# Mutating a minibinder against Hymenobacter glyoxalase

The target is a glyoxalase from Hymenobacter.

Target sequence: MFFKSFSFLQPTLMPVTNSSTARDTALLAMRPLIEGVPAYETPQTVADFLHHTLRPLLKLQNMPLLLTLTDYVHDHHIPLAQRSSTEQQRLLTDLLARNVKLRYTLVGLIAGLFTAAETAFYRQHRPELNRRLIEMATHRLLDQLPALHQ

Starting binder: MSEELKRLRKELDINAEAFESEMDKLEDKLYRMEEDPSVSDEEIDKQIEYMEAVQESYEKISDKLFKAYFKAEAEE

The predicted pose of the binder on its target:
Amino acid sequence: MFFKSFSFLQPTLMPVTNSSTARDTALLAMRPLIEGVPAYETPQTVADFLHHTLRPLLKLQNMPLLLTLTDYVHDHHIPLAQRSSTEQQRLLTDLLARNVKLRYTLVGLIAGLFTAAETAFYRQHRPELNRRLIEMATHRLLDQLPALHQ
Amino acid sequence: MSEELKRLRKELDINAEAFESEMDKLEDKLYRMEEDPSVSDEEIDKQIEYMEAVQESYEKISDKLFKAYFKAEAEE
Repeated sequence: MFFKSFSFLQPTLMPVTNSSTARDTALLAMRPLIEGVPAYETPQTVADFLHHTLRPLLKLQNMPLLLTLTDYVHDHHIPLAQRSSTEQQRLLTDLLARNVKLRYTLVGLIAGLFTAAETAFYRQHRPELNRRLIEMATHRLLDQLPALHQ
Repeated sequence: MSEELKRLRKELDINAEAFESEMDKLEDKLYRMEEDPSVSDEEIDKQIEYMEAVQESYEKISDKLFKAYFKAEAEE
């Protein structure tokens, strides 16, 4: 709503080229470069979206993702340190796949940083992209298991 | 895995899937309301309030089920 209203009120001061806004330009500029990932393209397929949108955003949001999980573990007194590495991986995978608060929060941390075009694509593929987002976030967070004990 | 843990995992899956399905529909409704000039700010606020209540209800169930899951796992 906000961007739609201001874009309409100020067309001569903020020319629209290629569907970008000032907000969208800043969002793209924040994203880290990922080795082996092609230059940014507006997503045309789910696979494009995973590589060009989700991977950079998951890297950008690594600390908020980790803190969100760490806070939940702490607040609910989950005794991770008492478990083997295999048991820790299983328990955290279950939490990230099945806990409503964690799942919804993690999706929000990433989706809130989509450009307008990415939001439109996401809305057309929401159940699949949510599932893939959580899978990718889970993989990233499990690779950081030692940090969860700090 | 004990039968209690299997039951609790199934209940966790059911709750999470129901939440995702319902919230997906409510988010679509909210987006449509936000694009419709005939929908007042008060109507949008009430929709958001309802969605927050729905989210809280599913979160409470999820947290309760996980508490039971961790307790049952520790007893094995």

All structures and binding outcomes here are computed predictions rather than measurements.

## D28→N and Q55→N

The binder's D28 forms a salt bridge with target R126, and its Q55 rests against target Y104. What happens when both become asparagine?

The design ranks far lower than the start, with no reliable placement on the target. Losing the charge at 28 or the reach at 55 could be responsible.

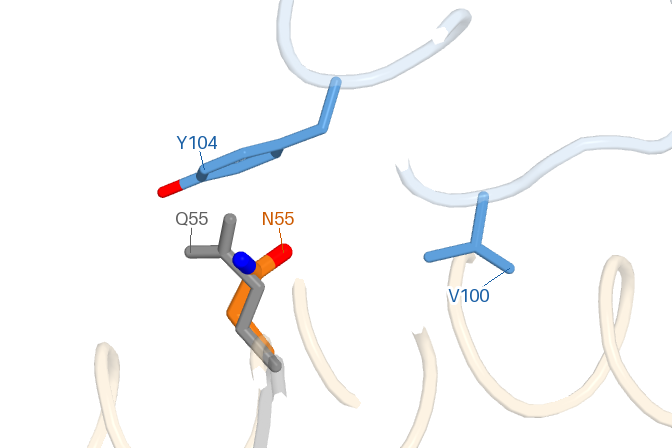
Q55→N beside target V100 and Y104, with the old side chain gray, the new one orange and target residues blue. Only one of the repeated predictions is pictured each time, with dashes for its possible hydrogen bonds; the text follows the consensus of the predictions, so the two can differ.

## Y31→D and E35→Y

On the binder's first helix, Y31 leans on target R123, while E35 makes no lasting contact. How does an acid at 31 fare with a tyrosine at 35?

This is a poorer predicted binder. D31 forms salt bridges with target R123 and R126, but Y35 only grazes R123. The binder also shifts, and its D63 loses a hydrogen bond to target N99, which may outweigh the new charge pairs.

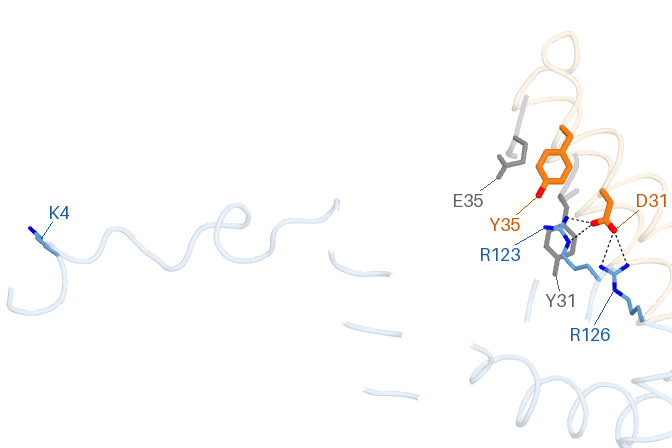
Y31→D and E35→Y with target K4, R123 and R126.

## E59→L

E59, on the binder's second helix, lies against target V100 and K101. Can leucine do the same job?

The mutation is predicted to diminish binding sharply, leaving no dependable pose. Glutamate may suit this spot because its carbons can meet the valine while its charge complements the lysine.

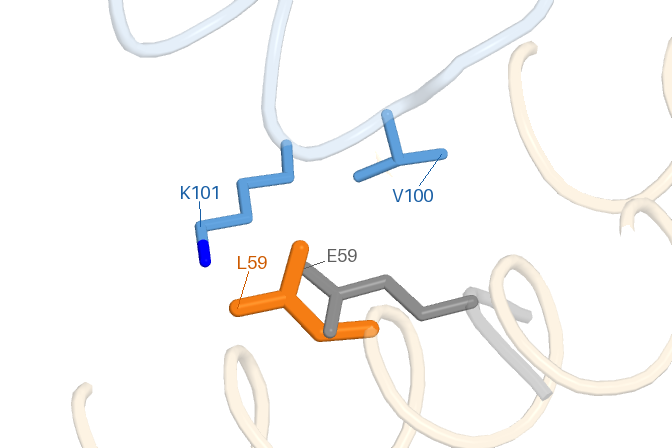
E59→L with target V100 and K101.

## F70→D

Farther along that helix, binder F70 touches target I78 and L91. What does aspartate do here?

It makes a much poorer predicted binder, with no convincing complex. A short, charged side chain probably cannot cover these hydrophobic residues, and is costly to bury.

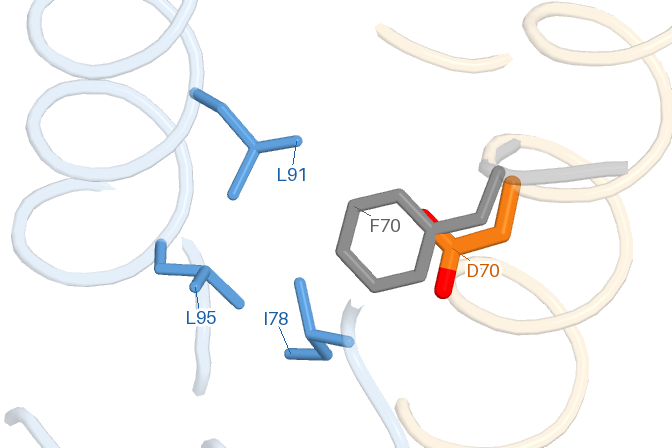
F70→D, laid onto the earlier design's pose, with target I78, L91 and L95.

## E20→N and F66→L

Binder E20 pairs with target R103, and binder F66 nestles among target D94, L95, R98 and N99. What if both side chains get smaller?

The design ranks far lower, and its binding position is uncertain. It gives up an acid and an aromatic ring together, and either loss could matter.

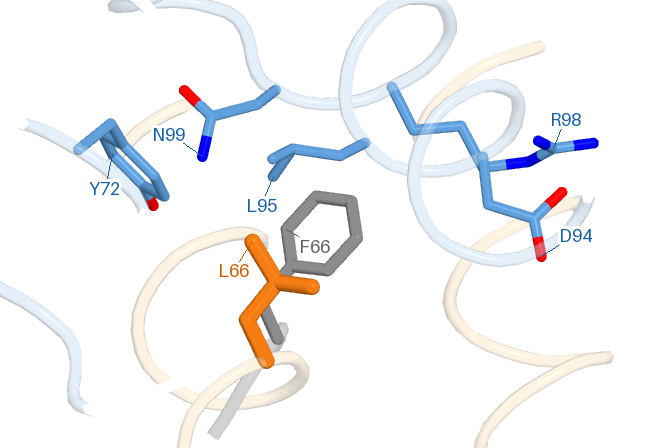
F66→L with target Y72, D94, L95, R98 and N99.

## R32→E and F66→W

Binder R32 has no regular partner, while F66 sits against target D94, L95, R98 and N99. How do a reversed charge and a larger ring compare?

Together they are predicted to diminish binding. W66 keeps the same neighbors, but binder Y58 and E59 lose touch with target V100, and binder S62 loses its hydrogen bond to that residue's backbone. The bigger ring may nudge the helix away, though the charge reversal could contribute.

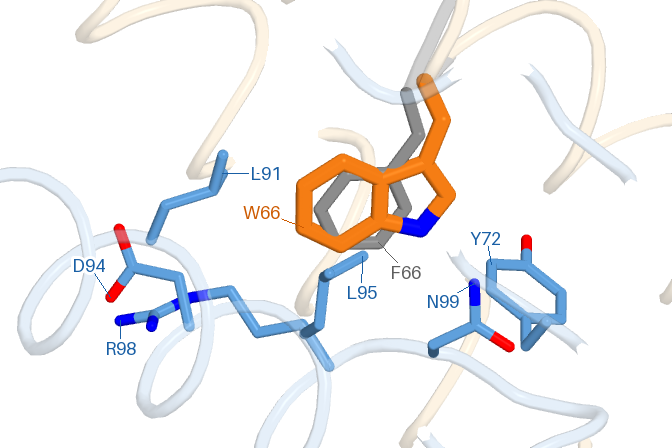
F66→W with target residues including D94, L95, R98 and N99.

## Y31→D and E73→F

The start is still the running best, with its Y31 against target R123 and its E73 in a salt bridge with target R83. What if the first becomes acidic and the second aromatic?

The result is a better predicted binder and becomes the running best. F73 spreads over target R83, E87, R90 and L91. D31 forms salt bridges with target R123 and R126, and binder E34 now pairs with R123 too. Broader packing at one end and matched charges at the other may both help.

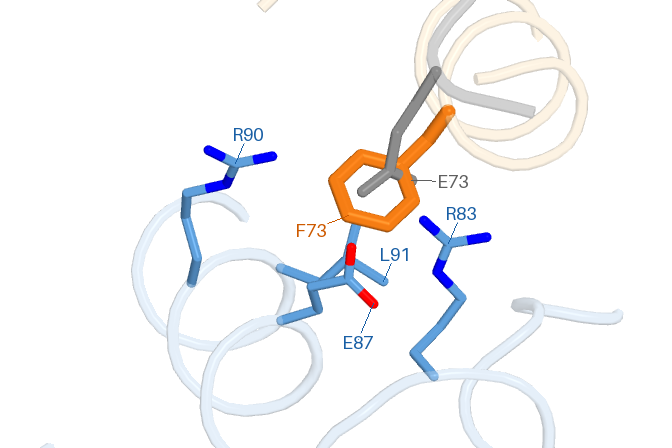
E73→F with target R83, E87, R90 and L91.

## R9→Y

Binder R9 forms a salt bridge with target D94, but sits near the positive charges of target R90 and R98, touching the latter. How does a neutral tyrosine fare?

It ranks lower. Y9 contacts target D94 and R98 and hydrogen-bonds to R98. The lost salt bridge seems to be worth more than any relief from repulsion.

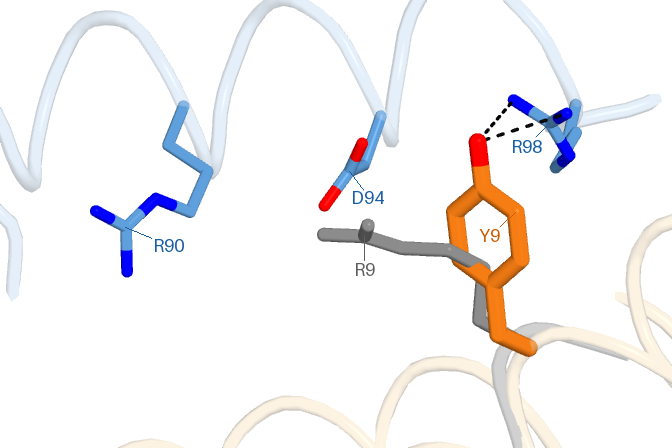
R9→Y with target R90, D94 and R98.

## F66→Y

The ring of binder F66 meets target D94, L95, R98 and N99. What difference does an added hydroxyl make?

It is predicted to diminish binding greatly, and no trustworthy pose emerges. The site may be too snug for a polar group at the ring's tip.

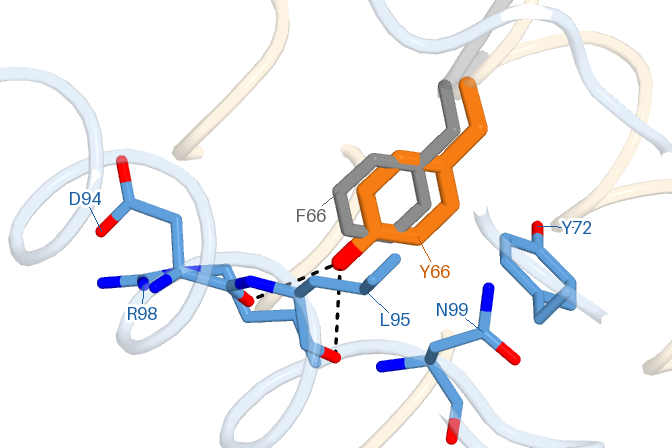
F66→Y with target Y72, D94, L95, R98 and N99.

## F70→Q and F73→L

In the running best, F70 touches target I78, P79 and L91, and F73 covers target R83, E87, R90 and L91. Can glutamine and leucine stand in for the rings?

This is a far poorer predicted binder. Q70 keeps only target I78, and L73 only target R83, while distant binder D28 loses its salt bridge to target R126. Reduced packing at the end of the second helix is the likely cause.

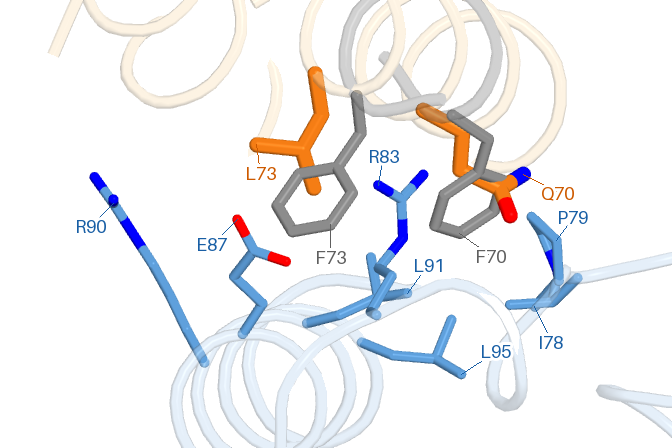
F70→Q and F73→L with target residues including I78, P79, R83 and L91.

## S62→V and F70→M

Binder S62 touches target V100 and hydrogen-bonds to its backbone, while binder F70 lies on target I78, P79 and L91. What comes of two nonpolar replacements?

The design ranks far lower and cannot be placed with confidence. Valine's side chain cannot make serine's hydrogen bond, and methionine lacks a flat ring, so either might explain the drop.

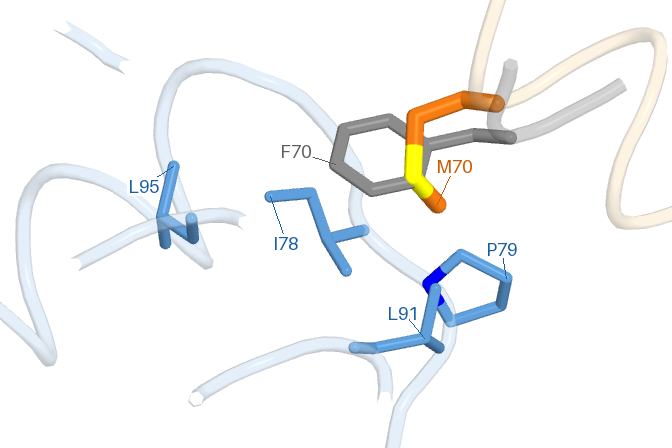
F70→M with target I78, P79, L91 and L95.

## F73→E

Binder F73 rests on target R83, E87, R90 and L91. What happens if it returns to glutamate while binder D31 stays?

The reversal is predicted to diminish binding substantially, even though E73 forms salt bridges with target R83 and R90. This isolates phenylalanine as an important part of the earlier gain. Covering the leucine and the carbon stems of its charged neighbors probably pays more than forming charge pairs that compete with water.

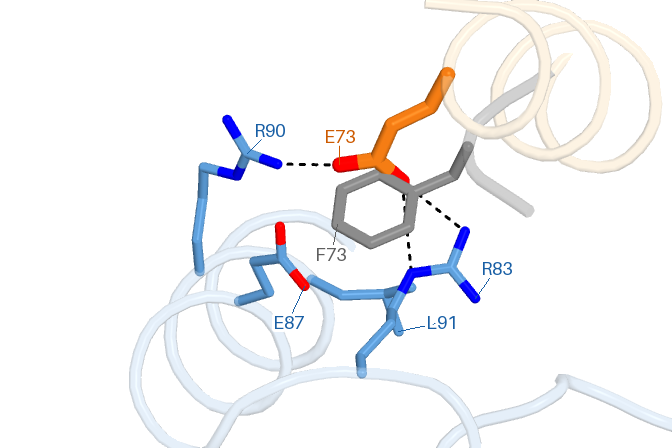
F73→E with target R83, E87, R90 and L91.

## A16→L and E27→H

On the first helix, binder A16 touches target R98, and binder E27 lies along target R126 in a salt bridge. How do leucine and histidine fare?

The pair ranks higher, and both mutations join the running best. L16 reaches target R103, while H27 stays against target R126 and hydrogen-bonds to target Y104. These contacts may more than repay the lost salt bridge, although neither mutation can be credited alone.

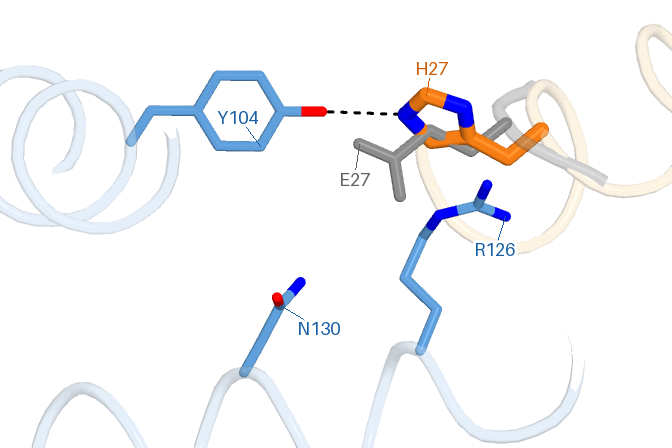
E27→H with target Y104, R126 and N130.

## S62→N

Binder S62 sits against target V100, hydrogen-bonded to its backbone. What does a longer polar side chain do?

Asparagine is predicted to boost binding, giving a new running best. N62 bonds to the backbone of both target R98 and V100 and touches N99 and V100. Its amide probably spans backbone groups that serine cannot. Elsewhere, binder F70 and F73 pick up target H76 and L80 respectively, although binder D63 loses its hydrogen bonds to target Y72 and N99.

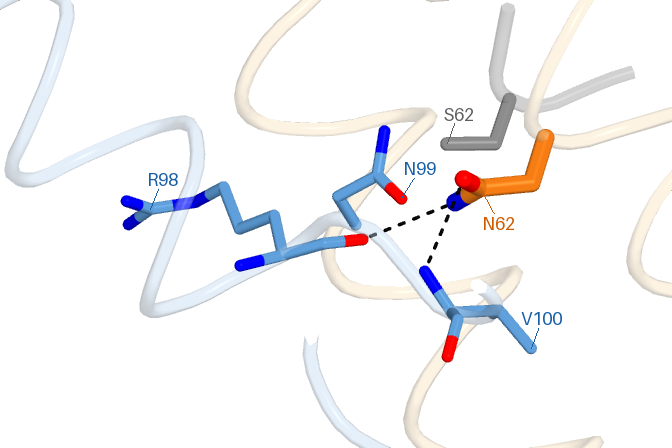
S62→N with target R98, N99 and V100.

## F66→Q

Binder F66 now contacts target L95, R98 and N99. Does an amide suit this position?

The glutamine design is a poorer predicted binder. Q66 touches target L95 and hydrogen-bonds to N99 but lets go of R98, and binder Y69 and F70 lose some packing too. The new hydrogen bond apparently cannot replace the ring's broad surface.

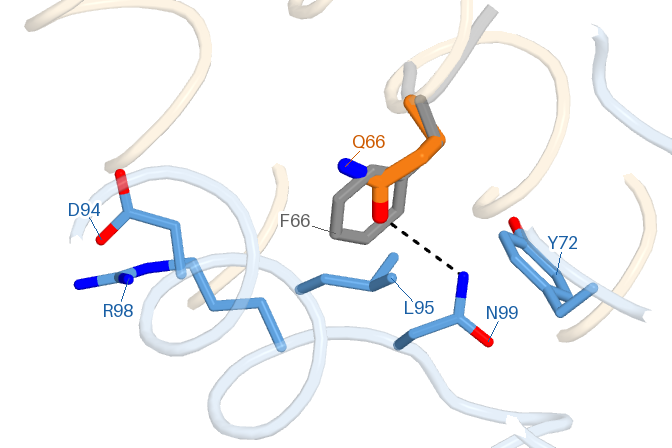
F66→Q with target Y72, D94, L95, R98 and N99.

## Q55→I

In the running best, Q55 only brushes target Y104. What does a branched hydrophobic residue change?

The design ranks about the same, so Q55 stays. I55 does settle against target Y104, but that contact seems to add little.

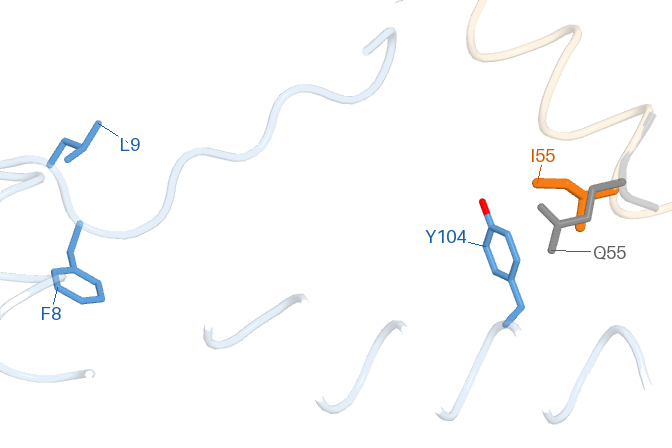
Q55→I with target F8, L9 and Y104.

## F66→Y alongside L16, H27 and N62

The binder has changed since tyrosine was tried at 66, and its F66 lies against target L95, R98 and N99. How does the hydroxyl fare in this setting?

Again the design ranks far lower. Y66 keeps those neighbors and hydrogen-bonds to the backbone of target D94 and L95, but the binder shifts and its Y69 loses packing against target L91 and D94. Satisfying the hydroxyl may pull the wider interface out of place.

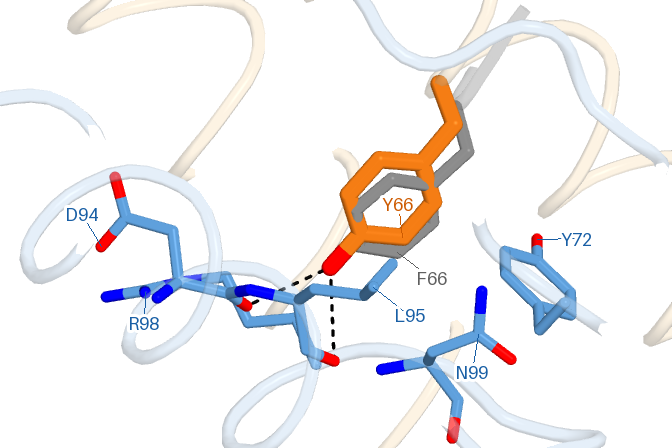
F66→Y among target Y72, D94, L95, R98 and N99.

## I48→K and Y69→R

Binder I48 makes no consistent target contact, while Y69 touches target L91 and D94 and hydrogen-bonds to the latter. What if both become positively charged?

The pair is predicted to diminish binding severely. K48 finds no partner. R69 forms a salt bridge with target D94 but leaves L91, and binder R9 loses its own bridge to D94. The two arginines may be competing for one acid, though an effect of K48 cannot be excluded.

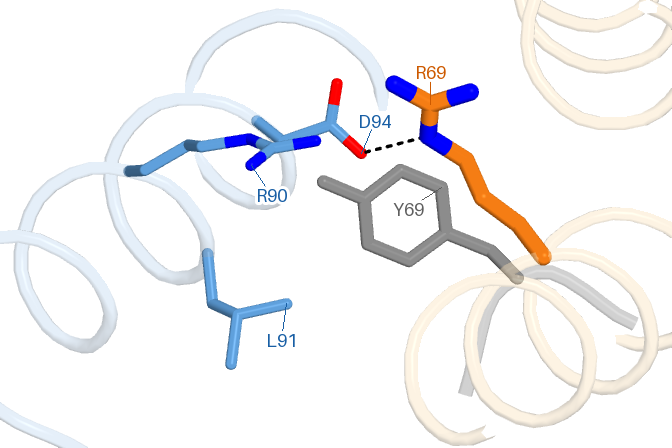
Y69→R with target R90, L91 and D94.

## The overall best: A16→L, E27→H, Y31→D, S62→N and E73→F

With these five mutations, the design is a far better predicted binder than the start, and its interface is modelled with confidence.

Final binder: MSEELKRLRKELDINLEAFESEMDKLHDKLDRMEEDPSVSDEEIDKQIEYMEAVQESYEKINDKLFKAYFKAFAEE

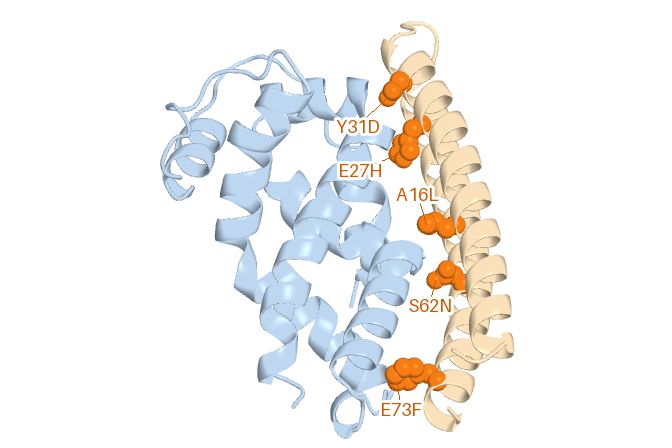
The final complex, with the target pale blue, the binder pale orange and side chains that differ from the start as orange spheres.

## What this target wants from a binder

The predictions favor an aromatic face on the binder's second helix: F66 against target L95, R98 and N99, F70 on the hydrophobic patch around target I78 and L91, and F73 across target R83, E87 and L91. Binder Y69 also looks worth keeping, though it was only changed in a pair. Nearby, the binder does best with asparagine at 62, bonding to the target's backbone, and glutamate at 59, beside target K101.

On the first helix, the favored design pairs R9 with target D94 and sets the acids D13, E20, D31 and E34 against target R98, R103 and R123. Binder L16 and H27, favored as a pair, lie against target R103 and R126.

The predictions argue against tyrosine or glutamine at binder position 66, acids at 70 or 73, leucine at 59 and tyrosine at 9. They also caution against adding a hydrogen bond or salt bridge at the expense of the aromatic packing.